Side-chain changes in a minibinder against a DUF296 domain-containing protein

The target, a DUF296 domain-containing protein from Alphaproteobacteria: MIADIATRFEPRSMRHPGPAAASRLVTASEPSARAALVVLPTGVDLLSGLVDAAGEAPAAVFTLLSGELSRCVHCLAAPDVTGRTVATYTDWLCFADATVLGGSATIGWSVDGARMVHSHAWFALPASGTLGGGHLDPARCIVGREGLRLRATFFEQIDVHQSPDLETNHAVFAPAAIGEPA

The starting design, a minibinder of 92 residues: MSKFKILYDGEVIANLLVEDEGDDVTVYVDFLDDVSPELIDFIEESTIIMVGALANKVAGKEADTVTIKYRDANGKPRTVVIDENGIREEDN

Predicted complex (target, then binder):
């Protein structure tokens, strides 16, 4: 999937500064992870809301189902014309009153060991009749009047860490079984 | 019929026409002339997913079939179908 997208980012040839990883697909599994429906209340930021929902779970994944954001801050992936990375990002865009059409979020840990959320979403802007989507800034997105409904899967034996990917020269968000070598 | 626009980095890059025919929805994606082929190619798959979600929202339910028609970065007409079996491309 990602390799197919990268191939379509012509005319750039991606350059990997390090050795190729043994596998581009990093997986972990937890057969009995707990699932739940989560509703984030009006007025909370997405980061705080999801961190609170995850509680003590070392990792969680969420599917954004429906609801509103009273403040939607996002950026979009863009081609990296320098060729140093596989992609770069636009500047942040801020909109009021977005209707969530779908999306996902993952709670894990940053390279610095801080709790972090990586999220993207699609949304409609009813005032202008436009659609948008991209990578959300969870700390600056605010849940709107009707709340935000998500499907969640909470893990107890898996965590997710942002770590350097030597092939792409980016920090990436990868799962690992707890206690397993990285 | 419903009309929408796609916004990318603050700019309108496409017009959408959504034909809701009950169980089947067709969406025409018309990228604006000044949108670069490189950008179209970069966002093609994300556009298909986003437009599919819009189609169901417009229909007020999960449509049996969503058909998405557009021209790719090379100007080639493309038809993508989303149904219970997933996403597939069809011949034009």
């Amino acid at each position: 999937m990602i390799a197919d997208i990268a191939t379509r980012f012509e005319p750039r040839s991606m350059r990997h500064p390090g050795p190729a990883a043994a596998s581009r697909l990093v997986t972990a599994s937890e057969p009995s992870a707990r699932a739940a429906l989560v509703v984030l209340p009006t007025g909370v930021d997405l980061l705080s809301g999801l961190v609170d929902a995850a509680g003590e779970a070392p990792a969680a994944v969420f599917t954004l189902l429906s609801g509103e954001l009273s403040r939607c801050v996002h950026c979009l992936a863009a081609p990296d014309v320098t060729g140093r990375t596989v992609a770069t990002y636009t500047d942040w865009l801020c909109f009021a009153d977005a209707t969530v059409l779908g999306g996902s979020a993952t709670i894990g840990w940053s390279v610095d060991g801080a709790r972090m959320v990586h999220s993207h979403a699609w949304f409609a802007l009813p005032a202008s009749g436009t659609l948008g989507g991209g990578h959300l800034d969870p700390a600056r997105c605010i849940v709107g009047r009707e709340g935000l409904r998500l499907r969640a899967t909470f893990f107890e034996q898996i965590d997710v860490h942002q770590s350097p990917d030597l092939e792409t020269n980016h920090a990436v968000f990868a799962p690992a079984a707890i206690g397993e070598p990285a | 019929m419903s009309k929408f626009k796609i916004l990318y980095d603050g700019e309108v890059i496409a017009n959408l026409l959504v034909e809701d025919e009950g169980d089947d929805v067709t969406v025409y994606v018309d990228f604006l002339d000044d949108v670069s082929p490189e950008l179209i190619d970069f966002i093609e798959e994300s556009t298909i997913i986003m437009v599919g979600a819009l189609a169901n929202k417009v229909a007020g339910k999960e449509a049996d079939t969503v058909t998405i028609k557009y021209r790719d970065a090379n100007g080639k007409p493309r038809t993508v179908v989303i149904d219970e079996n997933g996403i597939r491309e069809e011949d034009n």

The site combines target strands and loops. The binder's first strand pairs with the target through backbone hydrogen bonds, from Lys5 to target Gly129 and Leu131 and from Leu7 to target Leu131. Binder Tyr8 adds a hydrogen bond to the backbone of target Ala77. On the binder's first helix, Phe42 rests against target loop residues Ala77, Ala78, Pro79 and Ala87, and Glu45 forms a salt bridge with target Arg8. Further along that helix, Ile49, Met50, Leu54 and Lys57 cover a hydrophobic surface that includes target Leu101, Trp122 and Leu131.

All structures and binding outcomes here are computed predictions, not measurements. Each candidate is made from, and compared with, the best design so far, called the reference. Residues belong to the binder unless marked as the target's.

1. With p.Phe42Arg, predicted binding is reduced. The phenylalanine ring lies against target Ala77, Ala78, Pro79 and Ala87, whose small nonpolar side chains offer no partner for a positive charge. Arginine probably suits them poorly, but the candidate cannot be placed reliably on the target, so its contacts are unknown. The starting design remains the reference.

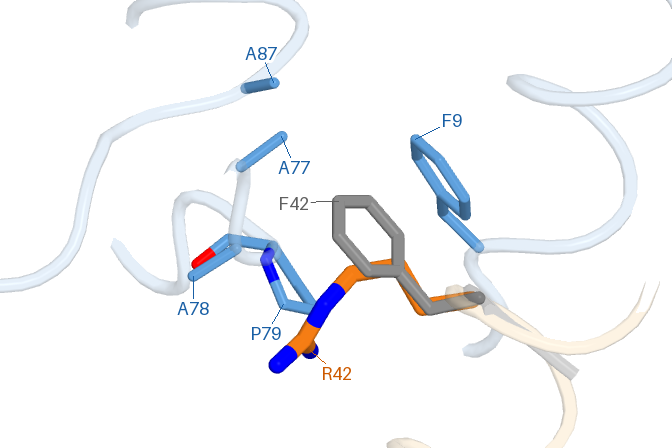
The p.Phe42Arg variant laid onto the earlier pose near target Ala77, Ala78, Pro79 and Ala87, with the old side chain gray, the new one orange and target residues blue. Throughout, dashed lines are the polar contacts of just the one model drawn; the discussion ignores those that don't recur across predictions.

2. The mutation p.Lys57Tyr gives a far better predicted binder. Lysine touches only target Leu101, whereas tyrosine reaches target Thr99 as well. An aromatic ring plausibly covers this strand surface better than a flexible, charged chain. Elsewhere, Ala53 and Leu54 come into contact with target Leu101, and Glu44 gains a salt bridge to target Arg12, so the benefit may extend beyond the ring itself. This candidate becomes the reference.

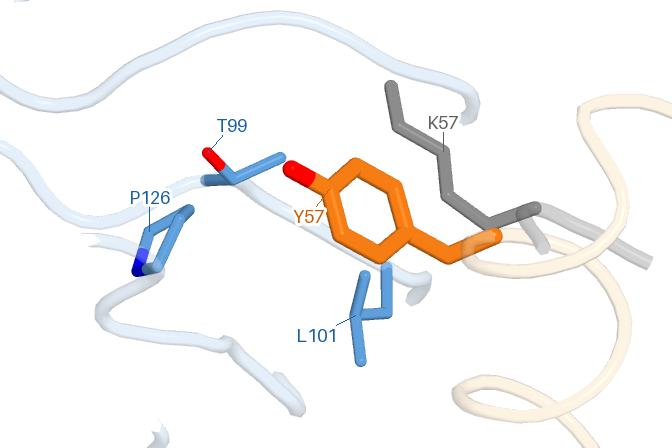
Close-up of p.Lys57Tyr with target Thr99, Leu101 and Pro126.

3. The candidate p.Glu38Phe + p.Phe42Tyr ranks lower. Phe38 leans on target Pro79, which glutamate only grazes. Tyr42 keeps the ring's contacts with target Met14, Ala77, Ala78 and Pro79 and adds a hydrogen bond to the backbone of target Ala78. However, the binder shifts, losing the Glu44 salt bridge and the contacts of Glu45 and Ile48 with target Phe9. These losses may outweigh the local gains, though neither mutation can be blamed alone.

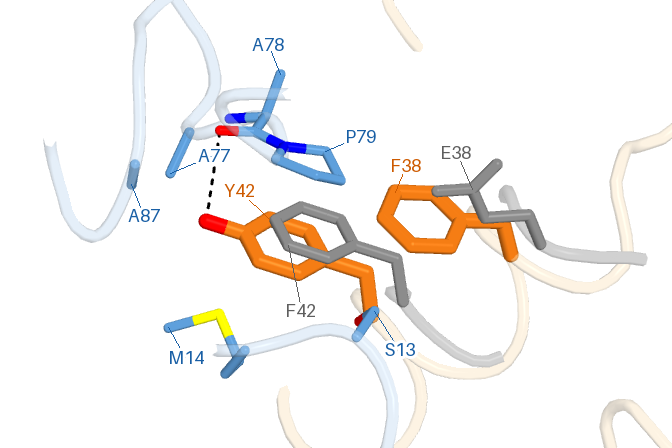
Close-up of p.Glu38Phe + p.Phe42Tyr with target Met14, Ala77, Ala78 and Pro79.

4. For p.Phe42Asp, predicted binding is greatly reduced. Aspartate holds none of the ring's contacts with target Met14, Ala77, Ala78 and Pro79. The Tyr8 hydrogen bond, the Glu44 salt bridge and the contact of Met50 with target Gly132 also disappear. Since both charges fare poorly at position 42, this patch appears to prefer a large nonpolar group.

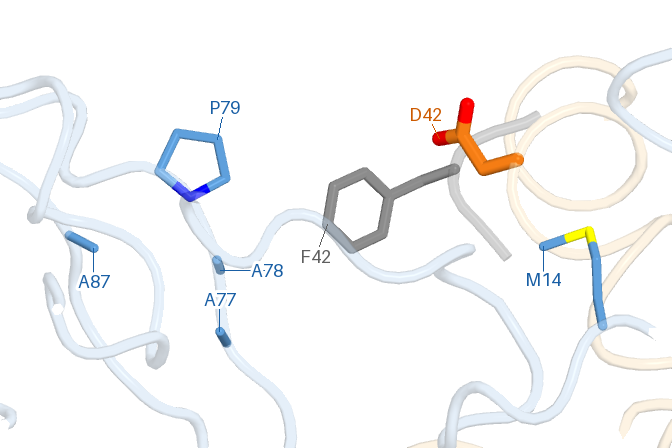
The mutation p.Phe42Asp beside target Met14, Ala77, Ala78 and Pro79.

5. Combining p.Phe4Trp + p.Glu89Lys improves predicted binding. Phe4 meets target Gly129, while the larger indole also spans target Ala124 and Thr130. Glu89 brushes target Arg8, and Lys89 has no lasting contact. The binder shifts, giving up the Glu44 salt bridge and the helix contacts with target Phe9, so those are evidently dispensable here. Broader packing by Trp4 is a plausible explanation, but the mutations are not tested separately. Both enter the new reference.

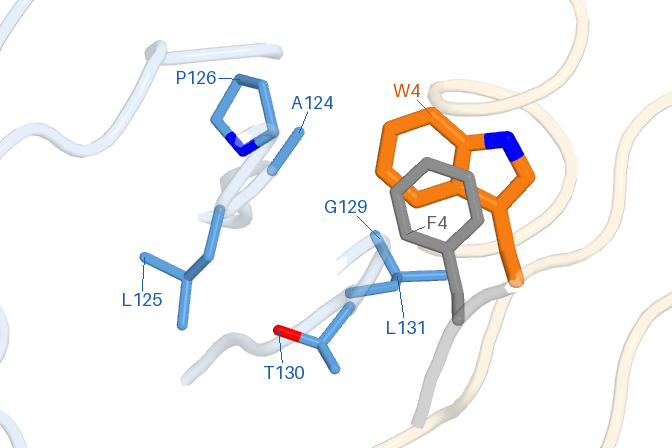
Close-up of p.Phe4Trp with target Ala124, Gly129 and Thr130.

6. The p.Met50Leu candidate is a poorer predicted binder. Methionine contacts target Trp122 and Leu131. Leucine retains both and adds target Gly132, so lost contacts do not explain the result. Its branched shape may fit less comfortably among the present neighbors than the flexible methionine does. Met50 stays.

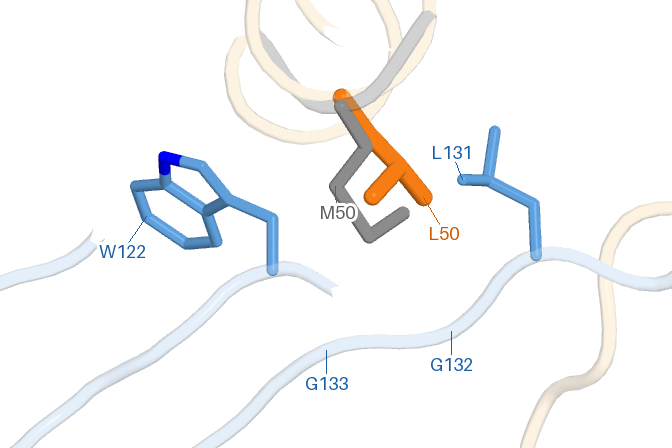
The mutation p.Met50Leu beside target Trp122, Leu131 and Gly132.

7. With p.Met50Leu + p.Leu54Val, predicted binding is about unchanged. Leu50 now touches only target Trp122, while Val54 keeps target Leu131 and adds target Leu101. Trp4 gains target Pro126 and Leu131, and Val58 also reaches target Leu131, but Ala53 loses target Leu101 and Tyr57 loses target Thr99. The smaller valine seems to offset the cost of Leu50, which suggests that the best shape at one position depends on its neighbors. Neither mutation is kept.

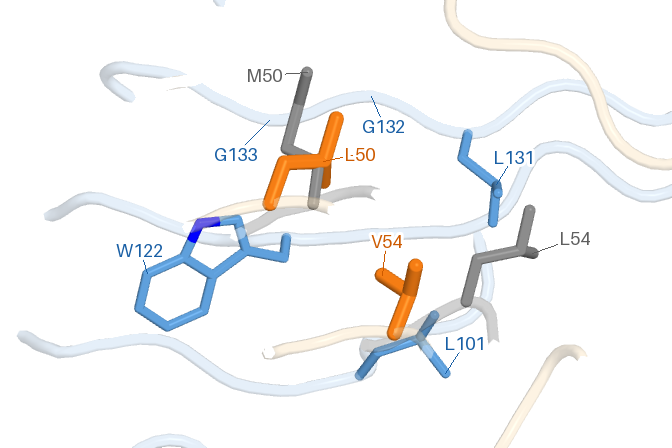
Close-up of p.Met50Leu + p.Leu54Val with target Leu101, Trp122 and Leu131.

8. The pair p.Asp41Leu + p.Met50Asn ranks far lower. Leu41 finds target Pro11, where aspartate has no stable partner, and Glu38 gains target Phe9. Asn50 touches and hydrogen-bonds to target Trp122 but no longer reaches target Leu131, and Ile49 loses target Trp122. A short polar amide in this hydrophobic cluster probably costs more than its hydrogen bond returns, although Leu41 may share the responsibility.

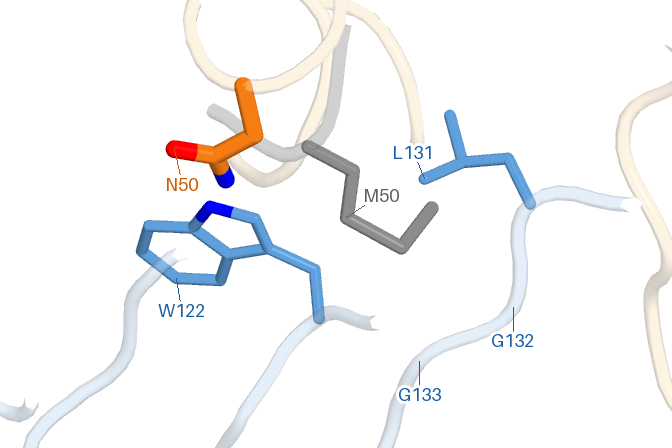
The mutation p.Met50Asn near target Trp122, Leu131 and Gly132.

9. The candidate p.Ile6Leu + p.Glu45Asp ranks higher. Ile6 only skims target Leu131, whereas Leu6 settles against it, joined by Leu16 from the second strand. Position 45 has no persistent contact in either design. Moving the side-chain branch away from the backbone may let residue 6 fit more closely around target Leu131, but a contribution from Asp45 cannot be excluded. The reference takes on both mutations.

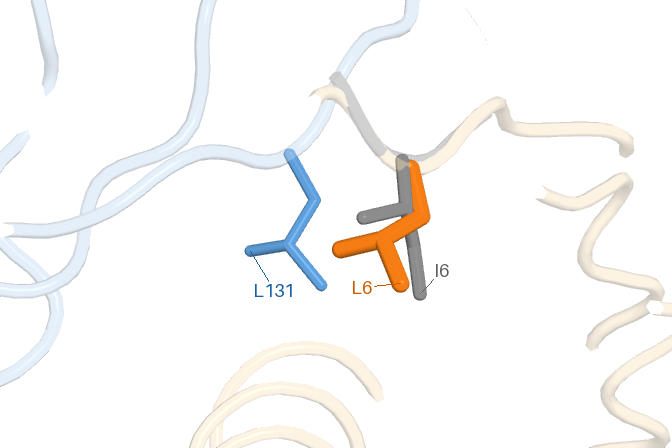
Close-up of p.Ile6Leu with target Leu131.

10. Introducing p.Asp33Leu leaves predicted binding essentially unchanged. Neither side chain at this loop position makes a lasting contact with the target. Added hydrophobicity presumably brings little when there is no surface to bury it against, and the reference keeps Asp33.

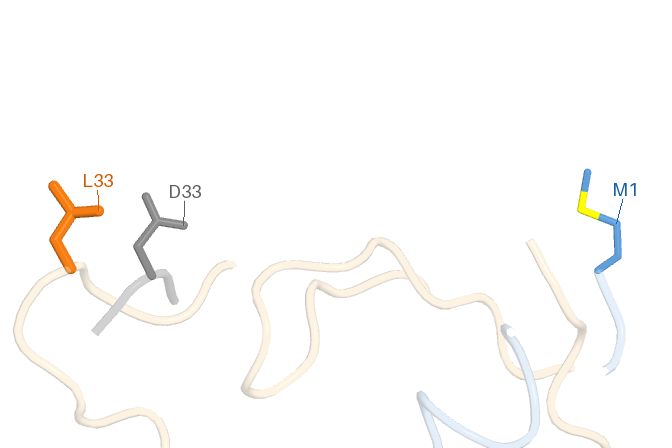
The mutation p.Asp33Leu, shown with target Met1.

11. The combination p.Trp4Ser + p.Asp9Trp is a far poorer predicted binder. In the reference, Trp4 covers target Ala124, Gly129 and Thr130, and loop residue Asp9 touches target Thr90. No trustworthy bound arrangement emerges for the candidate. Serine may remove too much packing surface, tryptophan may crowd the loop, or both may happen.

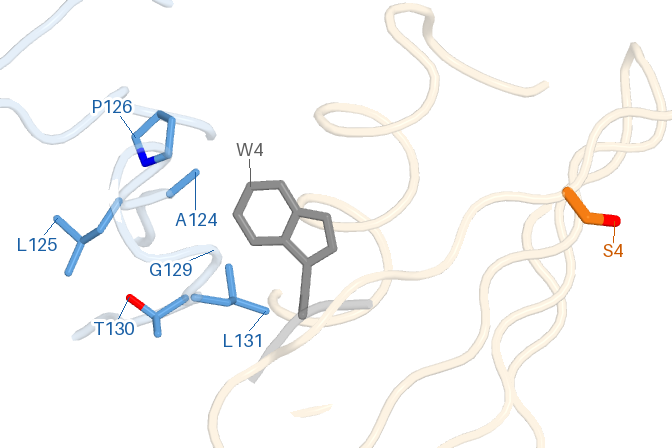
The p.Trp4Ser change laid onto the earlier pose near target Ala124, Gly129 and Thr130.

12. With p.Glu38Leu, the design ranks about level with the reference. Glutamate makes glancing contact with target Arg12 and Pro79, and leucine sits more firmly on that proline. The nonpolar pairing is chemically reasonable, but it seems too peripheral to matter, and it is not carried forward.

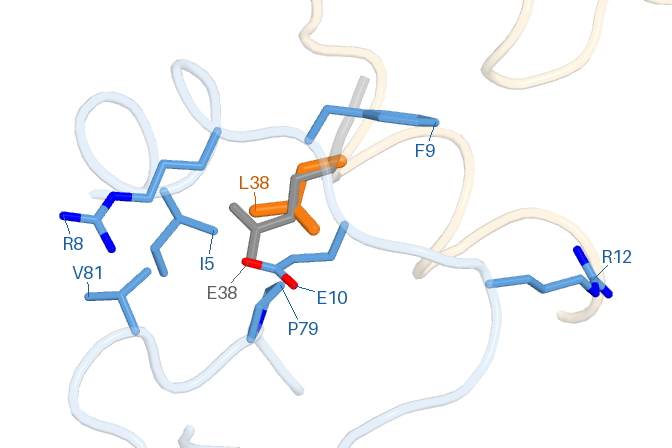
Close-up of p.Glu38Leu with target Phe9, Arg12 and Pro79.

13. For p.Asp33Glu + p.Asn74Asp, predicted binding is much the same. Both positions lie in loops. Residue 33 still has no regular partner, and residue 74 loses a faint contact with target Phe9. Leu54 gains target Leu101 without evident benefit, so the reference stands.

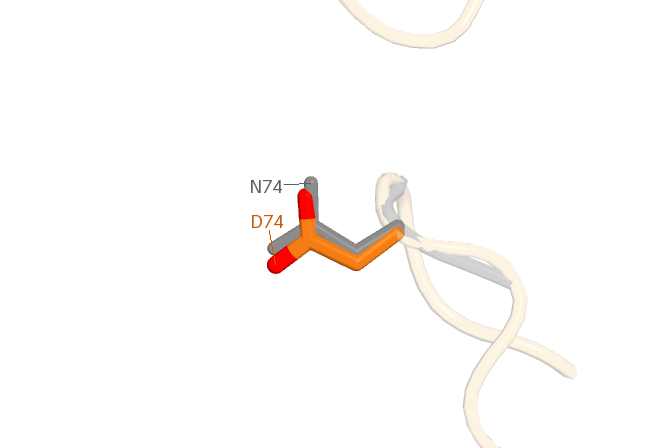
The mutation p.Asn74Asp, with the old binder laid onto the new pose and no target residue near enough to draw.

14. The candidate p.Asp41Glu + p.Val66Ile is a comparable predicted binder. Asp41 lightly touches target Pro11, Arg12 and Ser13, and the longer glutamate holds on to none of them. Position 66, on the fourth strand, has no stable target contact with either side chain. These conservative changes appear to leave the main interface alone, and neither is adopted.

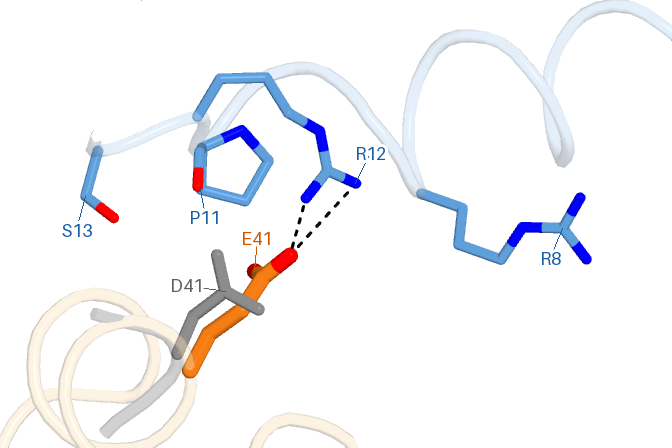
Close-up of p.Asp41Glu with target Pro11, Arg12 and Ser13.

15. With p.Trp4Leu + p.Lys5Ile, predicted binding is sharply reduced. The reference uses Trp4 to cover target Ala124, Gly129 and Thr130, and the Lys5 backbone to pair with target Gly129 and Leu131. The candidate's placement is too uncertain to assign contacts. Isoleucine can in principle make the same backbone bonds, which casts suspicion on the loss of the indole. Still, as in candidate 11, a second mutation prevents a firm attribution.

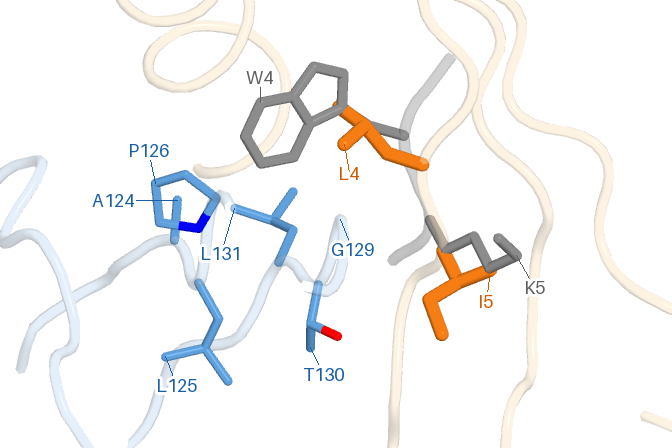
The pair p.Trp4Leu + p.Lys5Ile beside target Ala124, Gly129, Thr130 and Leu131.

16. The mutation p.Glu38Asn makes no appreciable difference to predicted binding. Asparagine keeps a marginal contact with target Arg12 and drops the one with target Pro79. Acidic, nonpolar and neutral polar residues all rank alike here, suggesting that position 38 contributes little. Glu38 remains.

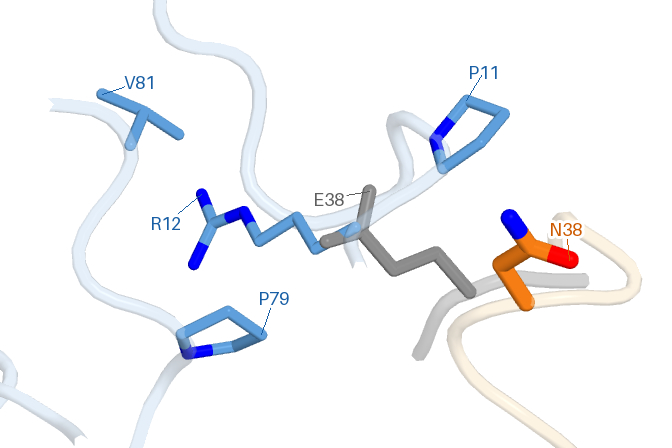
Close-up of p.Glu38Asn with target Arg12 and Pro79.

17. The p.Ala53Tyr candidate ranks about the same as the reference. Alanine touches target Leu101, and tyrosine extends to target Trp122 as well. The binder shifts, bringing Lys5 against target Thr130. The cost of accommodating the ring may cancel its extra packing, though the contacts alone do not show this. Ala53 is retained.

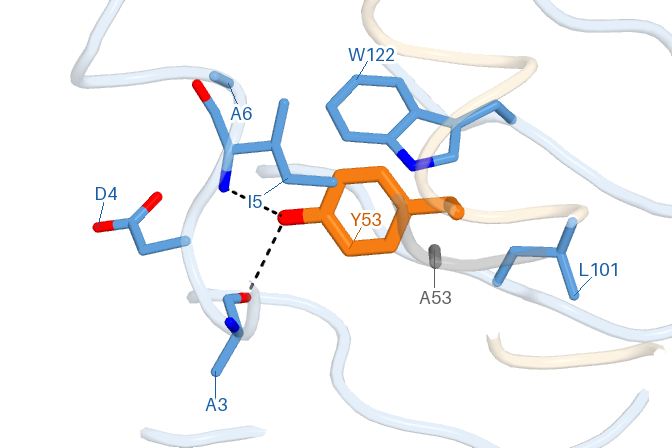
The mutation p.Ala53Tyr beside target Leu101 and Trp122.

18. After p.Asn74Ser, predicted binding is effectively unchanged. Asparagine just reaches target Phe9, and the shorter serine has no consistent contact. As with aspartate at this position, losing so slight an interaction seems to cost nothing. The reference stays as it is.

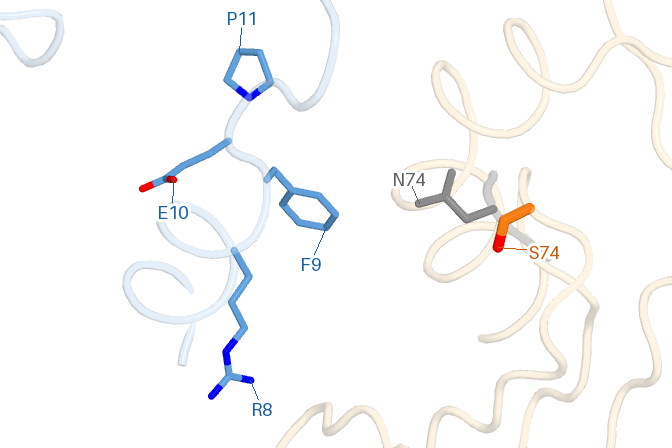
Close-up of p.Asn74Ser with target Arg8, Phe9, Glu10 and Pro11.

The best design overall is candidate 9, which differs from the start by p.Phe4Trp + p.Ile6Leu + p.Glu45Asp + p.Lys57Tyr + p.Glu89Lys. It ranks far higher than the starting design, and its interface is predicted with confidence.

Its sequence: MSKWKLLYDGEVIANLLVEDEGDDVTVYVDFLDDVSPELIDFIEDSTIIMVGALANYVAGKEADTVTIKYRDANGKPRTVVIDENGIRKEDN

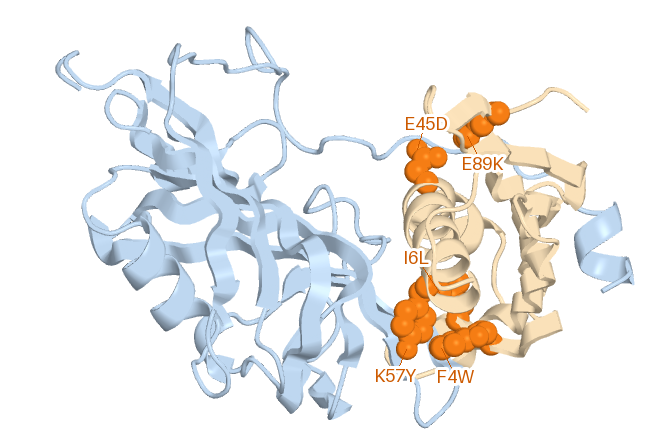
The whole final complex, with the target pale blue, the binder pale orange and the side chains that differ from the start as orange spheres.

Against this target, the predictions favor a paired strand supported by nonpolar packing. Binder positions 5 and 7 supply the backbone hydrogen bonds to target Gly129 and Leu131, Leu7 lies against target Phe95 and Thr130, and Tyr8 bonds to the backbone of target Ala77. The preferred design has a broad tryptophan ring at position 4 and a leucine at position 6 against target Leu131, although each is changed only alongside another mutation.

On the helix, the predictions favor tyrosine at 57 over target Thr99, Leu101 and Ala124, the clearest gain from a single mutation. They also favor phenylalanine at 42 against target Met14 and Ala77 to Pro79, and methionine at 50 against target Trp122 and Leu131, with nonpolar neighbors at 49, 53 and 54. The changes to avoid are a charge at 42, leucine at 50 without an adjustment such as Val54 and, on the evidence of paired mutations, a short polar residue at 50 or a smaller, nonaromatic one at 4. Positions 33, 38, 41, 66 and 74 tolerate some variation but show no predicted gain, and an extra contact or hydrogen bond is not by itself enough to raise a design's rank.